Q: The target is phospholipase A and acyltransferase 4-like from Euacanthomorphacea, possibly just one domain of it.

Target sequence: MDLMGQWNSILSQITEKQIDKNVSTAEIGDLIEFVYQGTGFSLWGVYDGDGHVIHFGVADENLMQRVCRSFLQQMVQHSSGDRLLKRTKIRRQPIAQIKVPLGTRIKVNNNKHRLSPSPQDLMRHRCDTFLDQEFTYDLLNFNSEHFATFVRYGRAVCNQIPFKKKDEEHTGATQTFDLIMQQRMETEI

Starting minibinder: MDFDKLSKEELSKLADKALKKAEKTGEISEELGILVYFGVKNDPRKVFSPEILERMRKVLRKYLERV

Folding the sequences together gives this model.
């Protein structure tokens, strides 16, 4: 094992200790925050038990790639070679397998939003409805925080946007999730 | 750094410096990435000059095509 491989093994062990320390007492429906070092924003997911998180499947694209993609999509005028916003799936993953930058802190954080949680079975139903569905990730308008807060609170909120009022609902994102919930309900027996 | 306190001109000067390196190497430095992120959060057309925006577009597109 070369030096980079030895370093990566050490970093994996540190991540496992964070999970044991910070997540071991989490309850299903708790919000999990992945706090990136130095950039001022976080990824969010919903704890689903047994060390697993349901999240807006962008973890395999690093933060730099996601920032660049979001910029280009804001500047798009249908020019050749521009990349669209990443289509990705909401997926269930072990927290230990989610690739995050070095220095990322992992914690349960139900206190970033002053909203009342939904009943746990409703949160489960929302997760089940959205699991494996594809969406276009948008850093500002349809991101991991919008998904996680909709699951827990029924309202899509992102408090990471510097000019928005704290806990201000993104009604477009909420409406998108609500329509999908309504469609699921209409097809159930 | 608190970019909210910098003028459009000051931000564009910082971006010019970071872009010169990226234009030569094709790599996005952490400094350039943070400036681009600030633009994304605050409407890039309000944050940076048109010249800086076009250079960012070109550099970032090439970066993403390689990854």
């Amino acid at each position: 094992m070369d030096l980079m491989g030895q370093w990566n093994s050490i970093l994996s062990q540190i991540t496992e200790k964070q999970i044991d320390k910070n997540v071991s007492t989490a309850e299903i429906g708790d919000l999990i925050e992945f706090v990136y070092q130095g950039t001022g924003f976080s990824l969010w997911g919903v704890y689903d038990g047994d060390g697993h998180v349901i999240h807006f499947g962008v973890a395999d694209e690093n933060l730099m790639q996601r920032v660049c993609r979001s910029f280009l999509q804001q500047m798009v005028q249908h020019s050749s070679g521009d990349r669209l916003l990443k289509r990705t799936k909401i997926r269930r993953q072990p927290i230990a397998q989610i690739k995050v930058p070095l220095g990322t802190r992992i914690k349960v954080n139900n206190n970033k939003h002053r909203l009342s949680p939904s009943p746990q079975d409703l949160m489960r139903h929302r997760c089940d409805t959205f699991l494996d569905q594809e969406f276009t990730y948008d850093l500002l308008n349809f991101n991991s925080e919008h998904f996680a807060t909709f699951v827990r609170y029924g309202r899509a909120v992102c408090n990471q946007i510097p000019f928005k009022k704290k806990d201000e609902e993104h009604t477009g994102a909420t409406q998108t999730f609500d329509l999908i919930m309504q469609q699921r309900m209409e097809t159930e027996i | 750094m608190d970019f909210d306190k910098l003028s459009k001109e000051e931000l564009s000067k910082l971006a010019d410096k970071a872009l010169k390196k990226a234009e030569k190497t094709g790599e996005i430095s952490e400094e350039l990435g943070i400036l681009v992120y600030f633009g994304v959060k605050n409407d890039p057309r309000k944050v940076f000059s048109p010249e800086i925006l076009e250079r960012m577009r070109k550099v970032l597109r090439k970066y993403l095509e390689r990854v």

A: All structures and binding changes here are computed predictions, not measurements.

Q: In the binder's third helix, Arg61 rests against target Leu72. If arginine 61 is mutated to tyrosine, does binding suffer?

A: No, it is predicted to hold about steady. The binder shifts, and Tyr61 leaves Leu72 to touch target Arg83 and Leu84, hydrogen-bonding to the former. The exchange seems roughly even, and the starting design remains the incumbent.

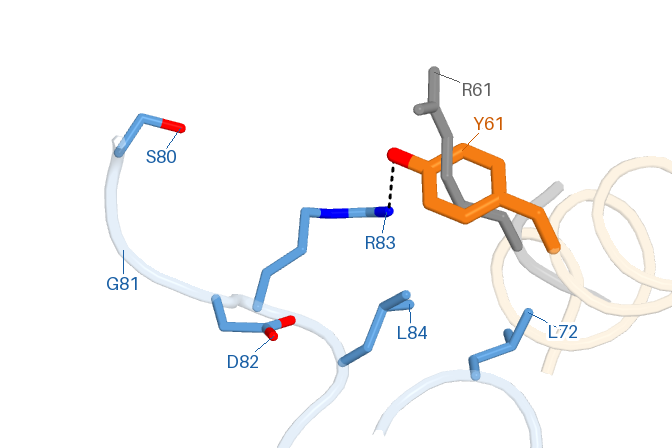
Arginine 61 to tyrosine near target Leu72, Arg83 and Leu84, with the old side chain gray, the new one orange and the target blue. The close-ups each come from a single predicted structure, whose polar contacts are dashed; only those that persist from model to model count as bonds in the text.

Q: Binder Leu14, in the first helix, has no steady target contact, while Leu60, in the third, meets target Cys68, Phe71 and Leu72. Will leucine 14 to alanine plus leucine 60 to proline strengthen engagement?

A: No, weaker binding is predicted, with no reliable placement on the target. Proline may disrupt the helix and alanine may loosen the fold, but their effects cannot be separated.

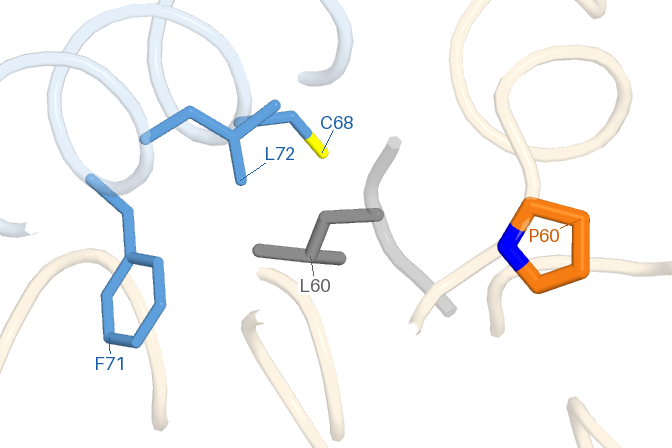
Leucine 60 to proline, overlaid on the earlier pose beside target Cys68, Phe71 and Leu72.

Q: Binder Val36, in the second helix, touches target Val67 and Phe71, and Met56, in the third, also touches Phe71. Does a candidate with valine 36 to proline and methionine 56 to valine bind more tightly than the incumbent?

A: No, less tightly in the prediction, and its pose is uncertain. Proline lacks the backbone hydrogen a helix needs, and valine has less reach than methionine, so either could undermine packing around Phe71.

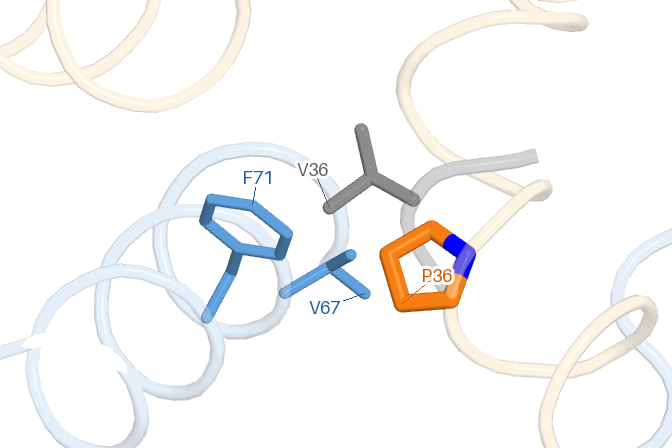
Valine 36 to proline, overlaid on the earlier pose beside target Val67 and Phe71.

Q: Ile34, in the binder's second helix, makes no consistent target contact. Isoleucine 34 to glutamine: good idea or bad idea for binding?

A: Good idea: predicted affinity rises sharply, making this the incumbent. Gln34 touches target Trp7. A polar side chain may suit this edge of the interface, though that contact hardly explains so large a gain.

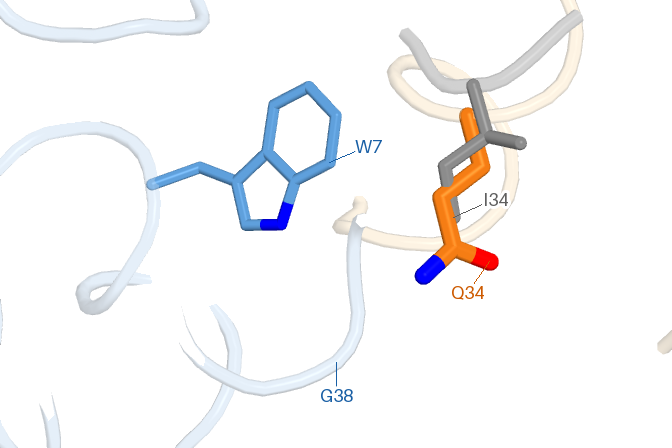
Isoleucine 34 to glutamine, with target Trp7 and Gly38.

Q: Binder Pro44, in the loop after the second helix, lies against target Phe71, Gln74 and Met75. How would proline 44 to leucine change the interaction?

A: It is predicted to weaken it greatly. Leu44 keeps those partners and adds a backbone hydrogen bond to Gln74, while binder Arg45 bonds to target His78. But the pose shifts, pulling binder Val40, Lys41 and Arg57 off target Leu140, Pro162 and Leu72, respectively. Those losses may outweigh the gains.

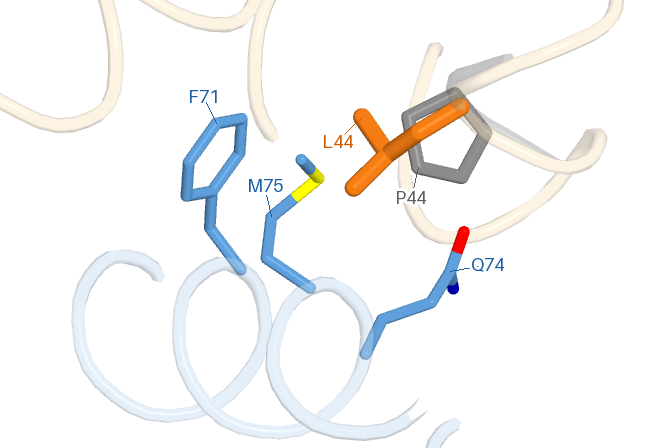
Proline 44 to leucine near target Phe71, Gln74 and Met75, with the old binder overlaid on the new pose.

Q: Binder Asn42, in the second helix, touches target Phe163, and Leu60 covers target Cys68, Phe71 and Leu72. With asparagine 42 to histidine and leucine 60 to asparagine, does binding suffer?

A: Yes, severely, by prediction, and no dependable pose emerges. Polar asparagine seems ill suited to Leu60's greasy patch, although the histidine could share the blame.

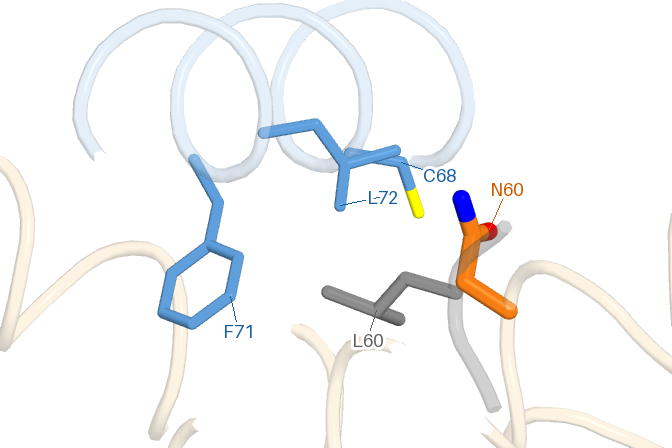
Leucine 60 to asparagine, overlaid on the earlier pose beside target Cys68, Phe71 and Leu72.

Q: Beside binder Pro44 and its patch, Arg45 touches target Met75 and hydrogen-bonds to the backbone of target Gln74. Will proline 44 to glutamate with arginine 45 to histidine strengthen engagement?

A: No, the modelled binding is much weaker. Glu44 retains Phe71 and Gln74 but loses Met75, which His45 only grazes, and the hydrogen bond disappears. Both a charge beside nonpolar residues and histidine's shorter reach could contribute.

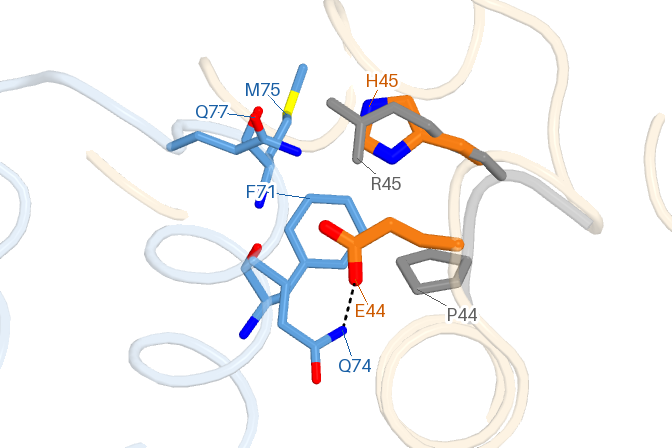
Proline 44 to glutamate and arginine 45 to histidine, with target Phe71, Gln74, Met75 and Gln77.

Q: Binder Ile28, in the loop before the second helix, touches target Met64, and Gln34 touches target Trp7. Does the candidate with isoleucine 28 to tyrosine and glutamine 34 to phenylalanine bind more tightly?

A: No, it is expected to bind less tightly. Tyr28 adds target Thr39 and Cys68, and Phe34 reaches a broad patch including target Phe41, Leu139 and Ile161. However, the binder moves, and its Val40, Lys41 and Leu60 lose target Leu140, Pro162 and Leu72, respectively. The bulky rings may gain their contacts at the expense of a better overall fit.

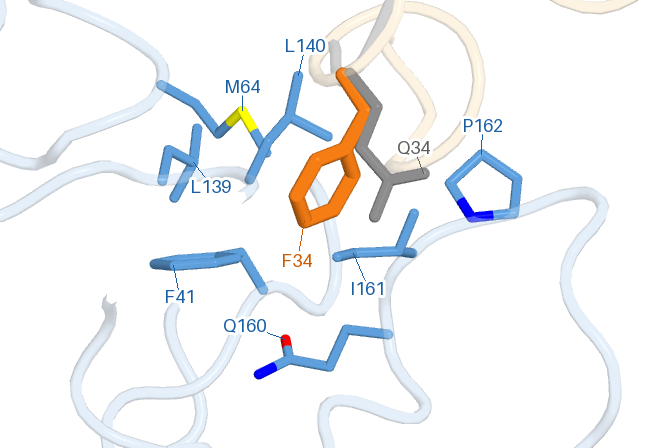
Glutamine 34 to phenylalanine near target Phe41, Met64, Leu139 and Ile161, with the old binder overlaid on the new pose.

Q: Val40, in the binder's second helix, contacts target Ser70, Phe71 and Leu140 and makes a backbone hydrogen bond to target Gln74. Is valine 40 to proline a good idea?

A: A bad one; predicted binding drops steeply. Pro40 holds no steady contact, binder Arg45 loses its bond to Gln74, and binder Leu53 leaves Phe71. Binder Tyr37 picks up Leu140, but proline probably distorts a helix central to the interface.

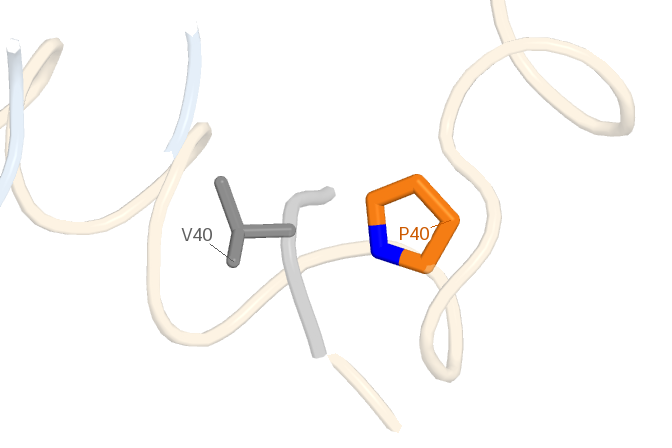
Valine 40 to proline, with the old binder overlaid on the new pose and no target residue near enough to draw.

Q: Binder Val36 touches target Val67 and Phe71, and Pro44 touches target Phe71, Gln74 and Met75. How would valine 36 to leucine together with proline 44 to leucine change the interaction?

A: It would strengthen it, by prediction, and this becomes the incumbent. Leu36 touches Phe71 but not Val67, Leu44 keeps proline's partners, and binder Arg57 loses target Leu72. Since Leu44 alone fares badly, Leu36 makes the difference in this pairing, perhaps by steadying the fit around Phe71. Its effect alone is unknown.

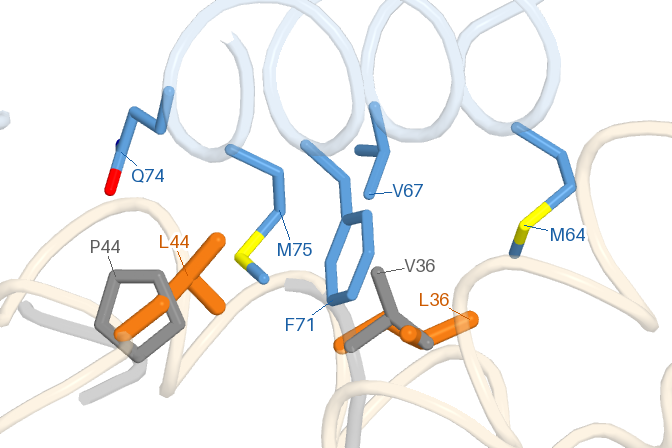
Valine 36 to leucine and proline 44 to leucine, with target Met64, Val67, Phe71, Gln74 and Met75.

Q: Binder Lys41, in the second helix, touches target Pro162, and Arg45 bonds to the backbone of target Gln74. With lysine 41 to tyrosine and arginine 45 to lysine, does binding suffer?

A: Yes, a large loss is predicted. Tyr41 finds target Leu140, Ile161, Phe163 and Lys164, but Lys45 makes no lasting contact. Positive charge alone may not replace arginine's branched hydrogen-bonding group, though the tyrosine could also be responsible.

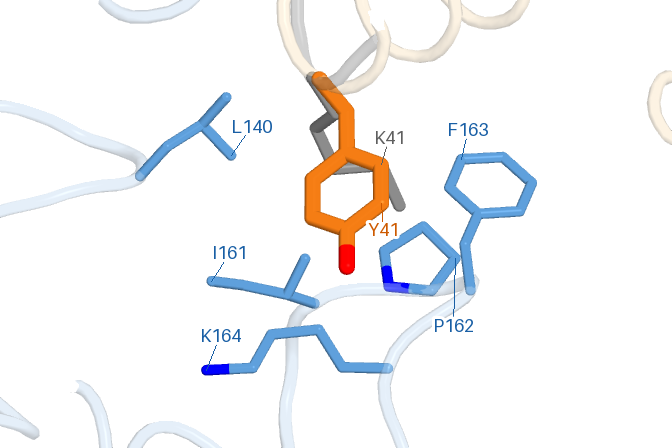
Lysine 41 to tyrosine near target Leu140 and Ile161 through Lys164, with the old binder overlaid on the new pose.

Q: Binder Tyr37, in the second helix, meets target Phe41, Val67 and Leu139, while Tyr63, in the third, meets target Met64, Gln65 and Cys68. Will tyrosine 37 to lysine plus tyrosine 63 to arginine strengthen engagement?

A: No, predicted binding is far weaker, with no trustworthy pose. Both mutations put flexible, charged side chains where rings cover largely nonpolar surface, so either could be costly.

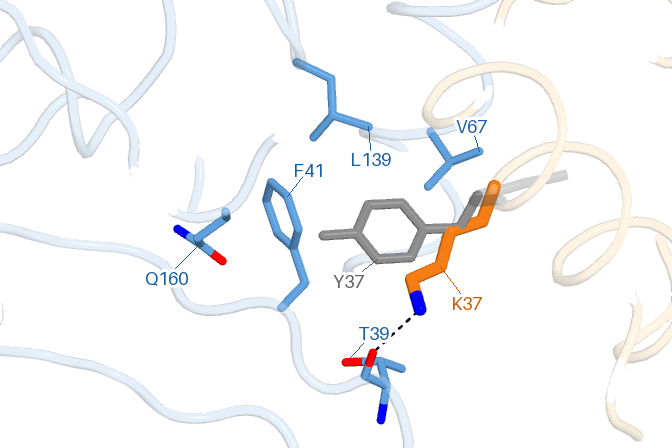
Tyrosine 37 to lysine, with target Thr39, Phe41, Val67, Leu139 and Gln160.

Q: Binder Asp4, near the chain's start, has no regular target contact, and Gly33, in the second helix, just brushes target Met64. Does the candidate with aspartate 4 to glutamate and glycine 33 to serine bind more tightly?

A: Yes, more tightly in the prediction, so it becomes the incumbent. Neither position gains contacts, but binder Gln34 now hydrogen-bonds to the backbone of target Gly38, binder Leu36 reaches Met64, and binder Tyr37 trades target Leu139 for Leu63. Replacing flexible glycine may firm up the helix, although neither mutation is isolated.

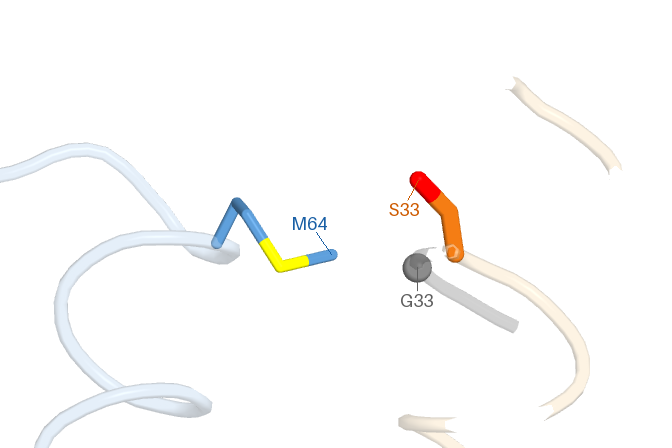
Glycine 33 to serine beside target Met64.

Q: Binder Leu36 lies against target Met64 and Phe71, and Arg57, in the third helix, again touches target Leu72. Leucine 36 to glycine with arginine 57 to alanine: good idea or bad?

A: Bad; computed affinity falls sharply. Both small residues merely skim the target. Despite some new contacts nearby, binder Gln34 loses its bond to target Gly38, and binder Tyr37 leaves target Thr39 and Phe41. Lost bulk and a floppier helix are plausible causes.

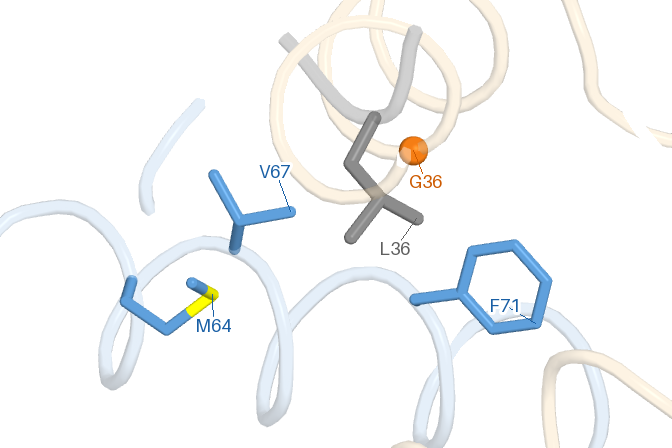
Leucine 36 to glycine, with target Met64, Val67 and Phe71.

Q: Binder Asn42 now only grazes target Pro162. How would asparagine 42 to aspartate change the interaction?

A: It is predicted to weaken it greatly, leaving no convincing pose. The side chains are similar in shape, so the added charge or lost hydrogen-bond donor may matter, but the contacts offer no explanation.

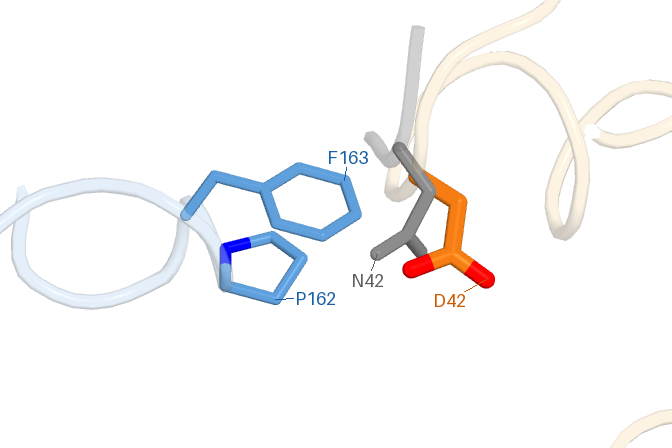
Asparagine 42 to aspartate, with target Pro162 and Phe163.

Q: Which design is best overall?

A: The one carrying Glu4, Ser33, Gln34, Leu36 and Leu44. It is predicted to bind far better than the starting design, with a confidently modelled interface.

Its sequence: MDFEKLSKEELSKLADKALKKAEKTGEISEELSQLLYFGVKNDLRKVFSPEILERMRKVLRKYLERV

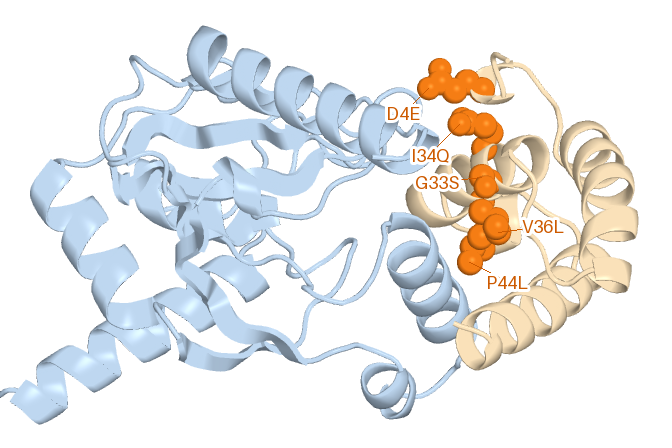
The final complex, with the target pale blue, the binder pale orange and side chains that differ from the start as orange spheres.

Q: What does this target want from a binder?

A: The predictions favor nonpolar cover along the target helix from Leu63 to Met75. Binder Leu36, Val40, Leu44, Leu53, Met56 and Leu60 surround target Phe71, with Leu44 favored only alongside Leu36. Binder Ile28, Tyr37, Tyr63 and Leu64 cover the end near target Met64 and Cys68.

At the edges, they favor side chains that hydrogen-bond to the target's backbone: binder Gln34 to Gly38, Lys41 to Gly40 and Gln160, and Arg45 to Gln74. Binder position 42 is best left as asparagine, while 61 tolerates tyrosine.

They disfavor proline in the binding helices, small or charged replacements on the nonpolar face, and extra bulk that displaces the binder, though much of that evidence comes from paired mutations.